Sequence variants of a minibinder against an Exiguobacterium WYL domain-containing protein

The starting design was a 70-residue minibinder whose three helices lay against a mainly β-stranded surface of its target, a WYL domain-containing protein from Exiguobacterium. All structures and binding effects described here were predicted by computation, not measured.

Target sequence, possibly one domain of the protein: MREELLRWMRSGQVTEMVYVDRHGTFSERRVKLIKVQGEYVVAWDLNKQARRTFRIEQVLACLPINERFRKRKAEIG

Starting binder: SNNAADRDIDKDDDGALAEMSPAQQIAKLERNMKFIERLIRKRPSPEAFFRRVYRKLRRKRRRAVAKLAQ

Folding the sequences together gives this model.
Amino acid sequence: MREELLRWMRSGQVTEMVYVDRHGTFSERRVKLIKVQGEYVVAWDLNKQARRTFRIEQVLACLPINERFRKRKAEIG
Amino acid sequence: SNNAADRDIDKDDDGALAEMSPAQQIAKLERNMKFIERLIRKRPSPEAFFRRVYRKLRRKRRRAVAKLAQ
Repeated sequence: MREELLRWMRSGQVTEMVYVDRHGTFSERRVKLIKVQGEYVVAWDLNKQARRTFRIEQVLACLPINERFRKRKAEIG
Repeated sequence: SNNAADRDIDKDDDGALAEMSPAQQIAKLERNMKFIERLIRKRPSPEAFFRRVYRKLRRKRRRAVAKLAQ
């Protein structure tokens, strides 16, 4: 997960993040990753227009919005 | 690679659920199952991971329902 977050952060791509909070609640948010610091990732939440800090361990998935097209390319092969 | 797809859900078996009553567990699990179903419909990738997550949540819900029925 950490390596994926660093990759998307450096590319500046908007991602969809699936996150589980400390109460066990799943959520999805669109974020632009700002920085990875230790066990945390700092991101801009596009819906809330606010900076958020997430524990990397609680990030279940984080993929660029354009990753939907990668499945289409793989399907051609 | 399968990086995000293999992480976490198998590691976090109980988490916050273990501290809840069976009724609270059922409510949380049903909410999360509906969320995962919606997510799968909107995004085909990584679909296999989220289907595995759904099955695990369903199993946990079944156990909580059995406890509540006692």

The binder's second helix supplied most of the interface. Its Phe35, Ile36 and Leu39, with Phe50 and Val53 of the third helix, covered a hydrophobic patch around target Val18 and Phe26, while binder Asn32 hydrogen-bonded to the target backbone at Gly24 and Phe26. Binder Lys42 and Arg43 formed salt bridges with target Glu28 and Glu16, respectively. Each trial mutated the running best, initially this design, and only variants predicted to improve on it were carried forward.

In the first trial, D8A was predicted to reduce affinity. Asp8, in the binder's first helix, had only grazed target Glu57, and the variant could not be placed reliably on the target. So marginal a contact did not explain the loss.

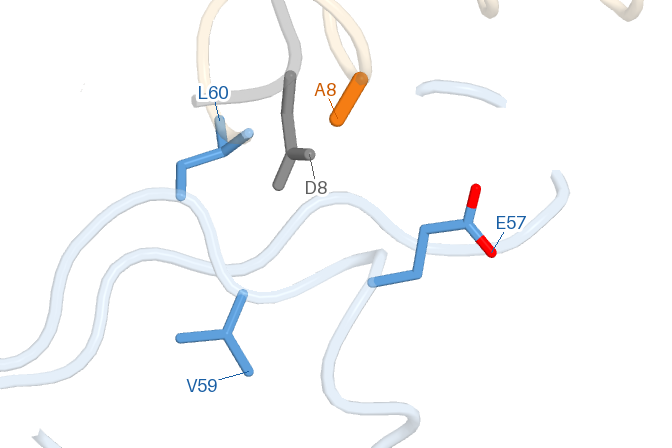
D8A laid onto the earlier design's pose, with the old side chain in gray, the new one in orange, and target Glu57, Val59 and Leu60 in blue. Each close-up shows one of several predicted models, with close polar atoms joined by dashes; the discussion ignores those that don't recur across predictions.

The D12I+K28L variant showed greatly improved predicted binding and became the running best. In the first helix, Asp12 had lacked a stable partner, whereas Ile12 packed against target Val20. In the second, Leu28 gave up the lysine's hydrogen bonds to target Thr25 and the His23 backbone and rested on target Gly24. Binder Arg31 also gained contacts with target Thr25 and the Phe26 backbone. Added nonpolar burial probably helped, although the two mutations were not tested separately.

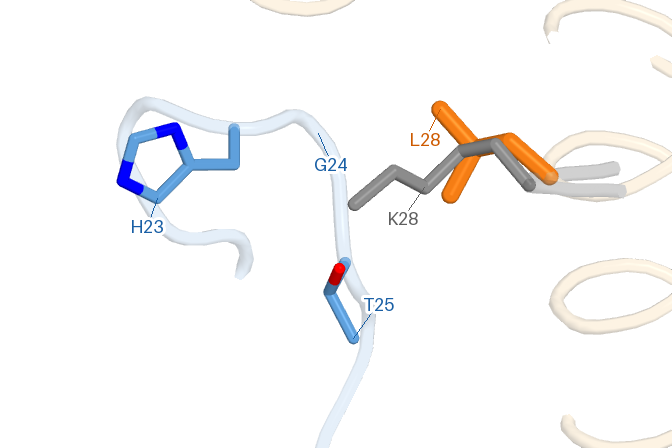
K28L beside target His23, Gly24 and Thr25.

Computed against the running best, D8A+F35R was strongly negative for binding and yielded no dependable pose. Binder Asp8 had made no persistent contact, but Phe35 had spanned target Val18, Phe26, Ser27 and Glu28. Replacing that ring with a flexible, charged side chain was the likelier cause.

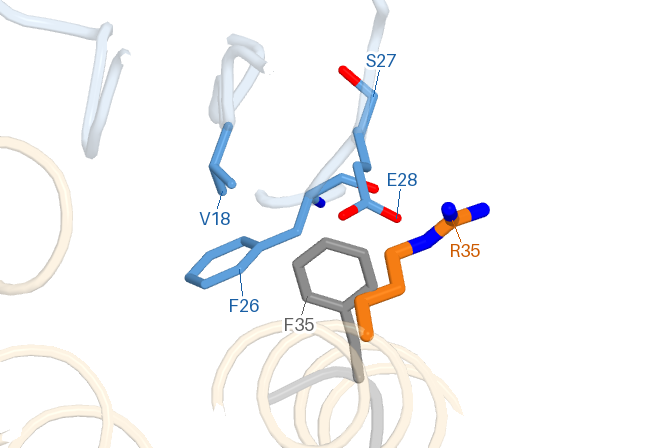
F35R with target Val18, Phe26, Ser27 and Glu28.

L28F was expected to be a much worse binder. Binder Leu28 had fitted against target Gly24, and with phenylalanine there the binding arrangement became uncertain. Packing on glycine means approaching the backbone closely, which may suit leucine better than a larger, rigid ring.

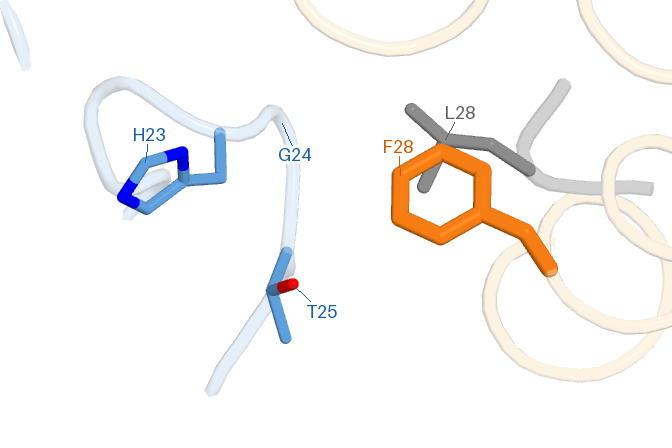
L28F near target His23, Gly24 and Thr25.

In the modelled complex, F49L was roughly neutral for affinity and was not retained. Phe49, in the third helix, had only brushed target Leu60. Leu49 packed against it, and the pose shifted to bring binder Ile9 onto target Val20. The ring at position 49 therefore seemed dispensable.

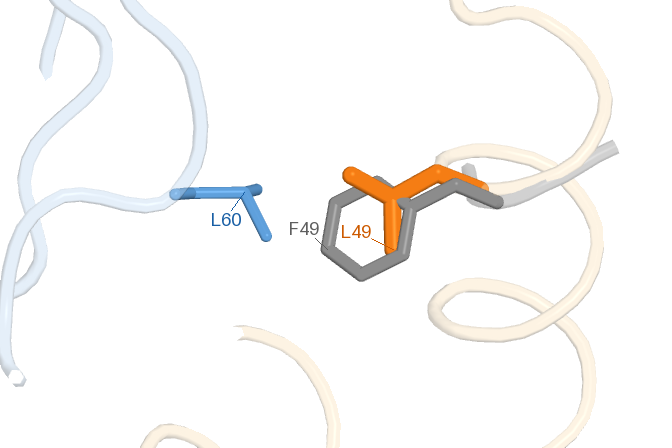
F49L next to target Leu60.

The F35S+F50L variant showed sharply reduced predicted binding. Both binder phenylalanines had covered target Val18, with Phe35 extending across target Phe26 to Glu28 and Phe50 reaching target Ala61. No reliable placement emerged with the smaller side chains, plausibly because too much of the hydrophobic centre had gone.

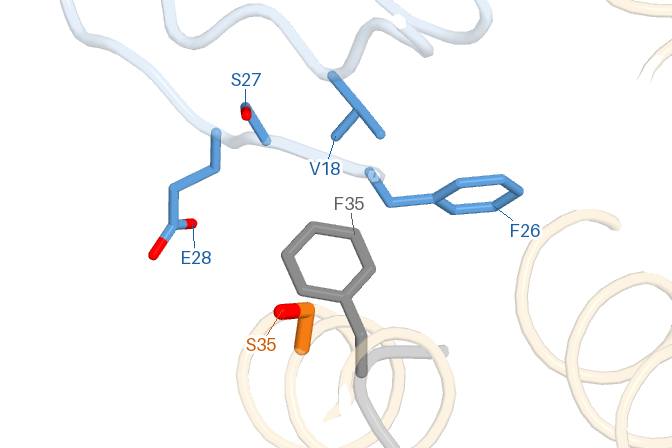
F35S with target Val18, Phe26, Ser27 and Glu28.

For R43I+F50Q, the computed outcome was strongly unfavorable. In the binder's loop, Ile43 exchanged the salt bridge to target Glu16 for packing on target Leu63 and Phe69. Gln50 lost target Val18 and only skimmed Leu60 and Ala61, while binder Arg31 left target Thr25. The new packing apparently could not repay these losses.

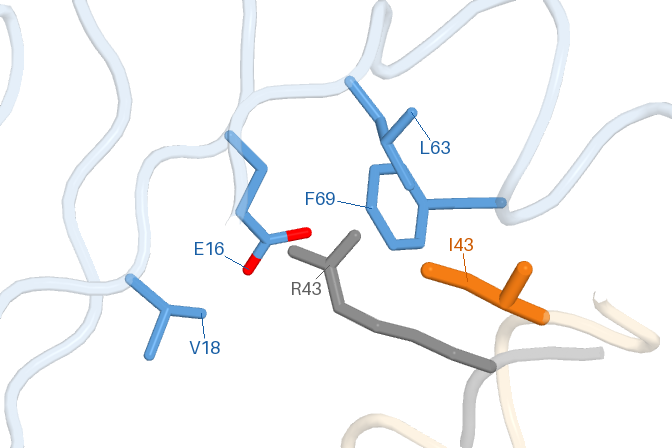
R43I among target Glu16, Val18, Leu63 and Phe69.

R43N alone was predicted to be a worse binder. The salt bridge to target Glu16 disappeared, leaving Asn43 with a glancing contact on target Arg68. This suggested that arginine's reach and positive charge were useful at the acidic edge of the site.

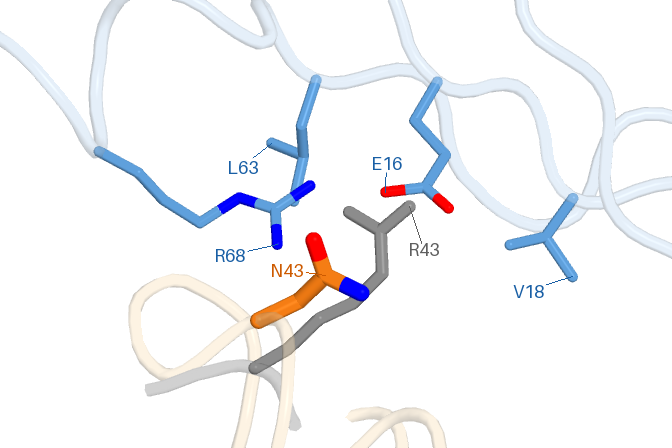
R43N with target Glu16, Val18, Leu63 and Arg68.

I9G+K42R+R43N lowered the modelled affinity. Binder Arg42 kept the salt bridges that Lys42 made with target Glu16 and Glu28 in the running best, but Asn43 found no lasting partner. Gly9 lost most of the isoleucine's contact with target Leu60, and binder Arg31 disengaged. The decline was consistent with R43N alone, leaving the effects of the other mutations unresolved.

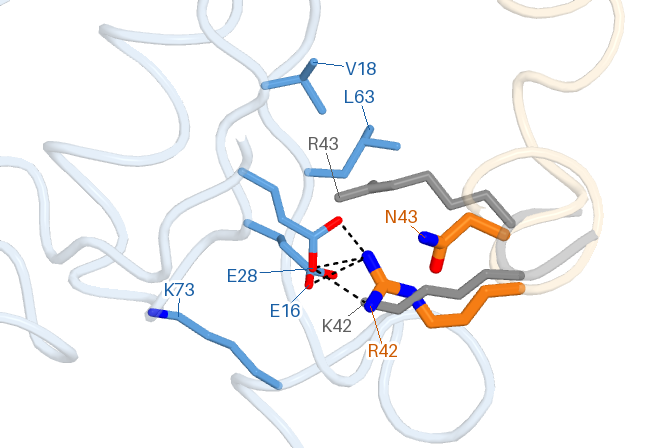
K42R+R43N with target Glu16, Val18, Glu28, Leu63 and Lys73.

The L28F+L39M+F49M variant showed much weaker computed binding. Binder Phe28 still met target Gly24 and Met49 lay against target Leu60, but Met39 contacted target Glu28 where leucine had covered Val18. The binder shifted, and its Arg31 and Asn32 lost their hydrogen bonds to the target Phe26 backbone. Since L28F had been very costly alone, the methionines could not be judged.

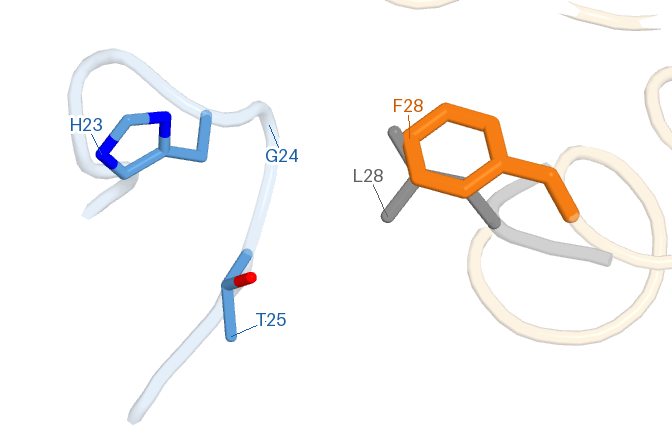
L28F beside target His23, Gly24 and Thr25.

Relative to the running best, D8K+I36W+R43H was computed to be strongly negative for binding. Binder Lys8 reached target Glu57, and Trp36 extended the isoleucine's contact with target Phe26 to Val18 and Leu60. Binder His43 replaced the salt bridge with hydrogen bonds to target Glu16, Glu28 and Arg68. However, the pose moved, and binder Leu28 and Arg31 lost their contacts. Local gains seemed to come at the expense of the overall fit.

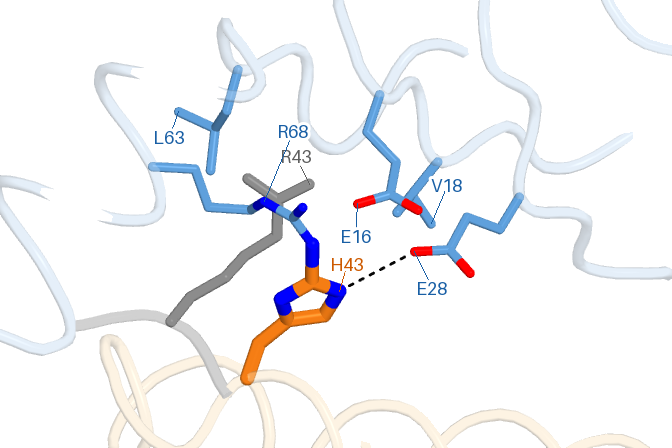
R43H among target Glu16, Val18, Glu28, Leu63 and Arg68.

A5G+D13Y+P46L was expected to be a far better binder and became the running best. Unlike the unengaged Asp13, Tyr13 in the first helix packed against target Gly24 and Phe26 and hydrogen-bonded to the Gly24 backbone. In the third helix, Leu46 covered target Ala61 and Leu63, where proline had scarcely reached Leu63. Position 5 made no stable contact before or after. As the pose adjusted, binder Phe50 gained target Leu60 and binder Arg31 lost its contacts. Broader nonpolar coverage was a plausible explanation, though no mutation could be credited individually.

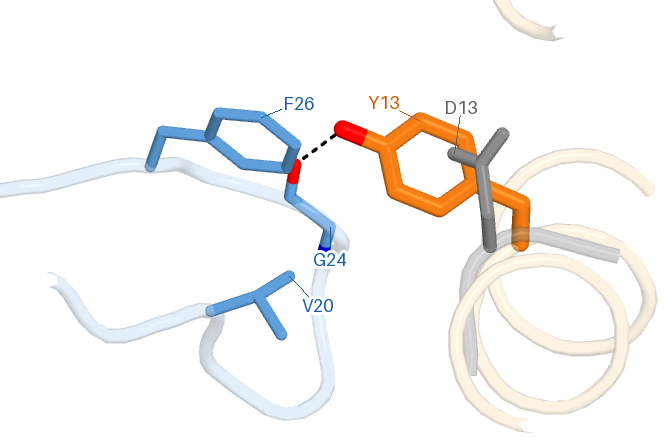
D13Y with target Val20, Gly24 and Phe26.

On this background, D8A was predicted to enhance affinity and was carried forward. Binder Asp8 now lay close to the like-charged target Glu57, and Ala8 packed against that residue instead. Binder Ile12 gained target Arg22 and binder Leu28 gained target Thr25, although Tyr13 slipped off target Phe26. The same mutation had been unfavorable in the starting design, so its benefit probably depended on a pose in which there was repulsion to relieve.

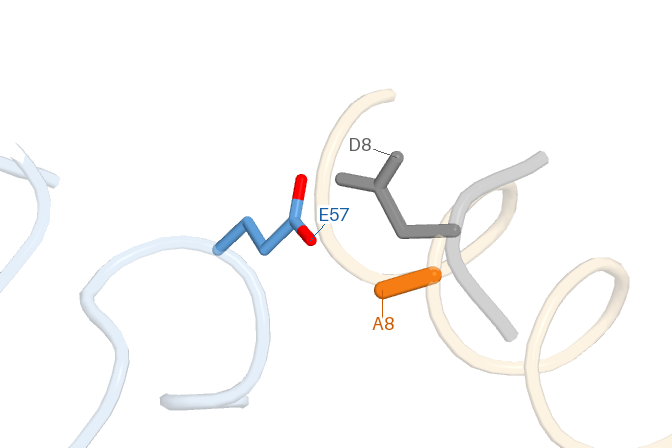
D8A next to target Glu57.

The I9G+F35Y+R43Q variant showed greatly reduced predicted binding. Binder Gly9 traded packing on target Phe26 and Leu60 for a backbone hydrogen bond with target Glu57. Tyr35 bonded to the target Glu28 backbone but left Val18, and Gln43 lost the salt bridge. In the shifted pose, binder Ile12 changed partners and Tyr13 lost its hydrogen bond. The new polar contacts appeared to be poor substitutes, although the damage could not be apportioned.

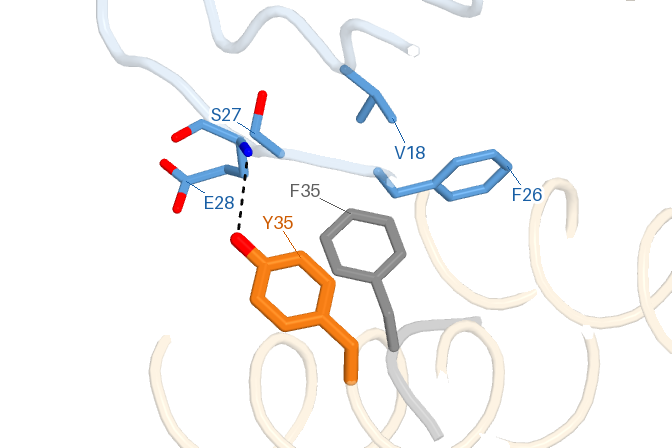
F35Y with target Val18, Phe26, Ser27 and Glu28.

The computed effect of F35N was strongly negative. Asn35 kept none of the ring's contacts with target Val18, Phe26, Ser27 and Glu28. The binder moved, gaining a salt bridge from its Lys11 to target Glu57 but lifting its Ala16 and Leu28 off target His23 to Thr25. This single mutation supported Phe35 as an anchor, in agreement with the variants carrying arginine, serine or tyrosine there.

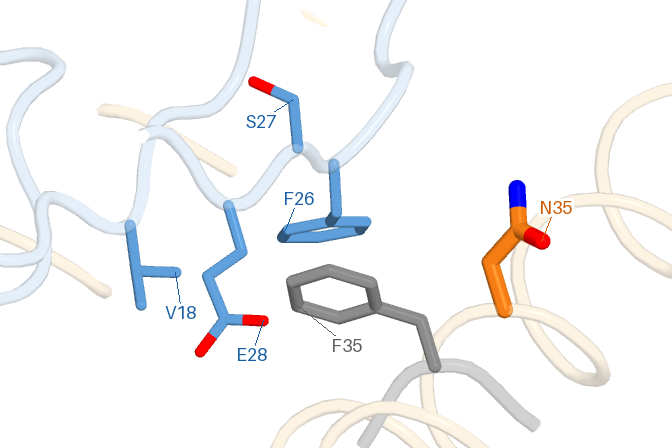
F35N with target Val18, Phe26, Ser27 and Glu28.

L57Y was modelled as a worse binder. Both leucine and tyrosine at this third-helix position lay against target Phe26, so the contacts did not account for the difference.

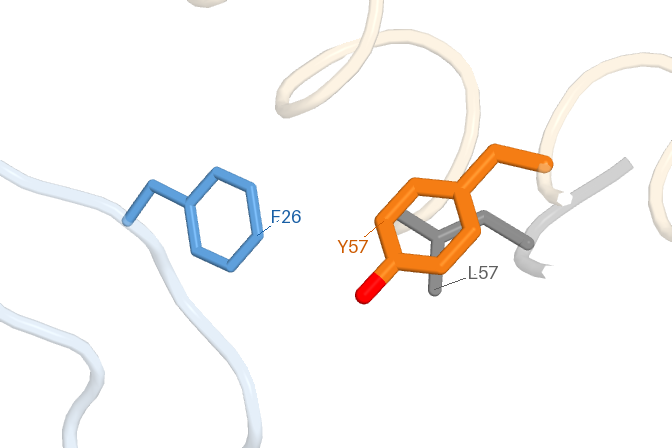
L57Y beside target Phe26.

F50S caused a large drop in predicted affinity. Binder Phe50 had bridged target Val18, Leu60 and Ala61, whereas Ser50 held none of them. Binder Phe49 came onto target Leu60, and binder Leu28 lost target Thr25. As in the leucine and glutamine variants, removing the ring probably left this hydrophobic surface poorly covered.

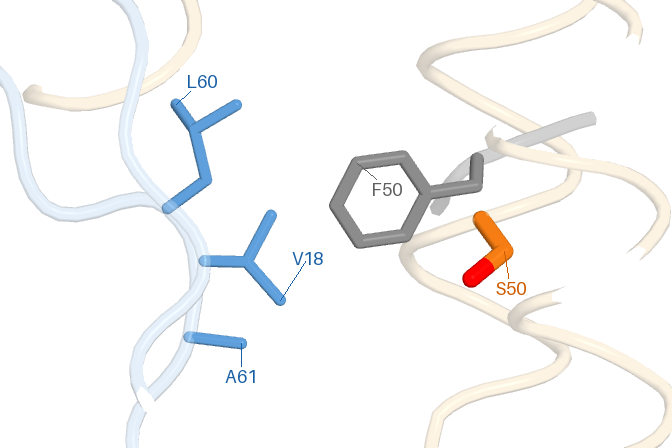
F50S with target Val18, Leu60 and Ala61.

The best design overall carried A5G+D8A+D12I+D13Y+K28L+P46L. It was predicted to bind far better than the starting design, and its interface was modelled with confidence.

Final binder: SNNAGDRAIDKIYDGALAEMSPAQQIALLERNMKFIERLIRKRPSLEAFFRRVYRKLRRKRRRAVAKLAQ

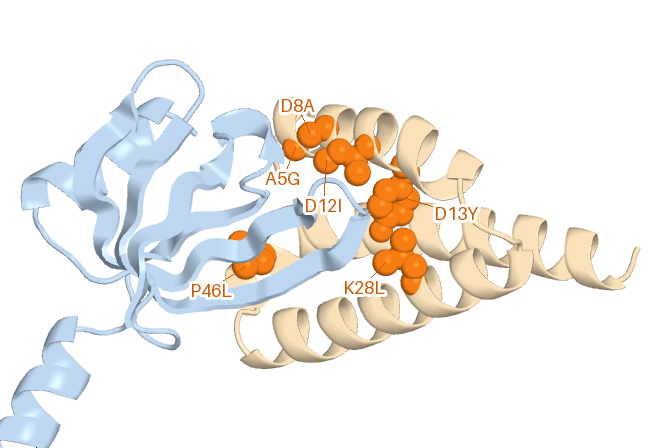
The whole final complex, with the target in pale blue, the binder in pale orange and the side chains that differ from the start as orange spheres.

Taken together, the predictions favored a binder that covered target Val18, Phe26, Leu60 and Ala61, anchored by phenylalanines at binder positions 35 and 50. Aliphatic residues at binder positions 9, 36, 39, 53 and 57 surrounded these anchors, and Asn32 bonded to the target backbone. The better designs extended this surface with Ile12, Tyr13, Leu28 and Leu46, whose benefits were seen only in combination. At the edges, the predictions favored positive side chains at binder positions 42 and 43, facing target Glu16 and Glu28, and alanine at position 8 once the pose put the aspartate's charge near target Glu57. They disfavored small or polar replacements for either anchor, aromatic rings in place of binder Leu28 or Leu57, loss of Arg43, and combinations that added contacts while displacing established ones.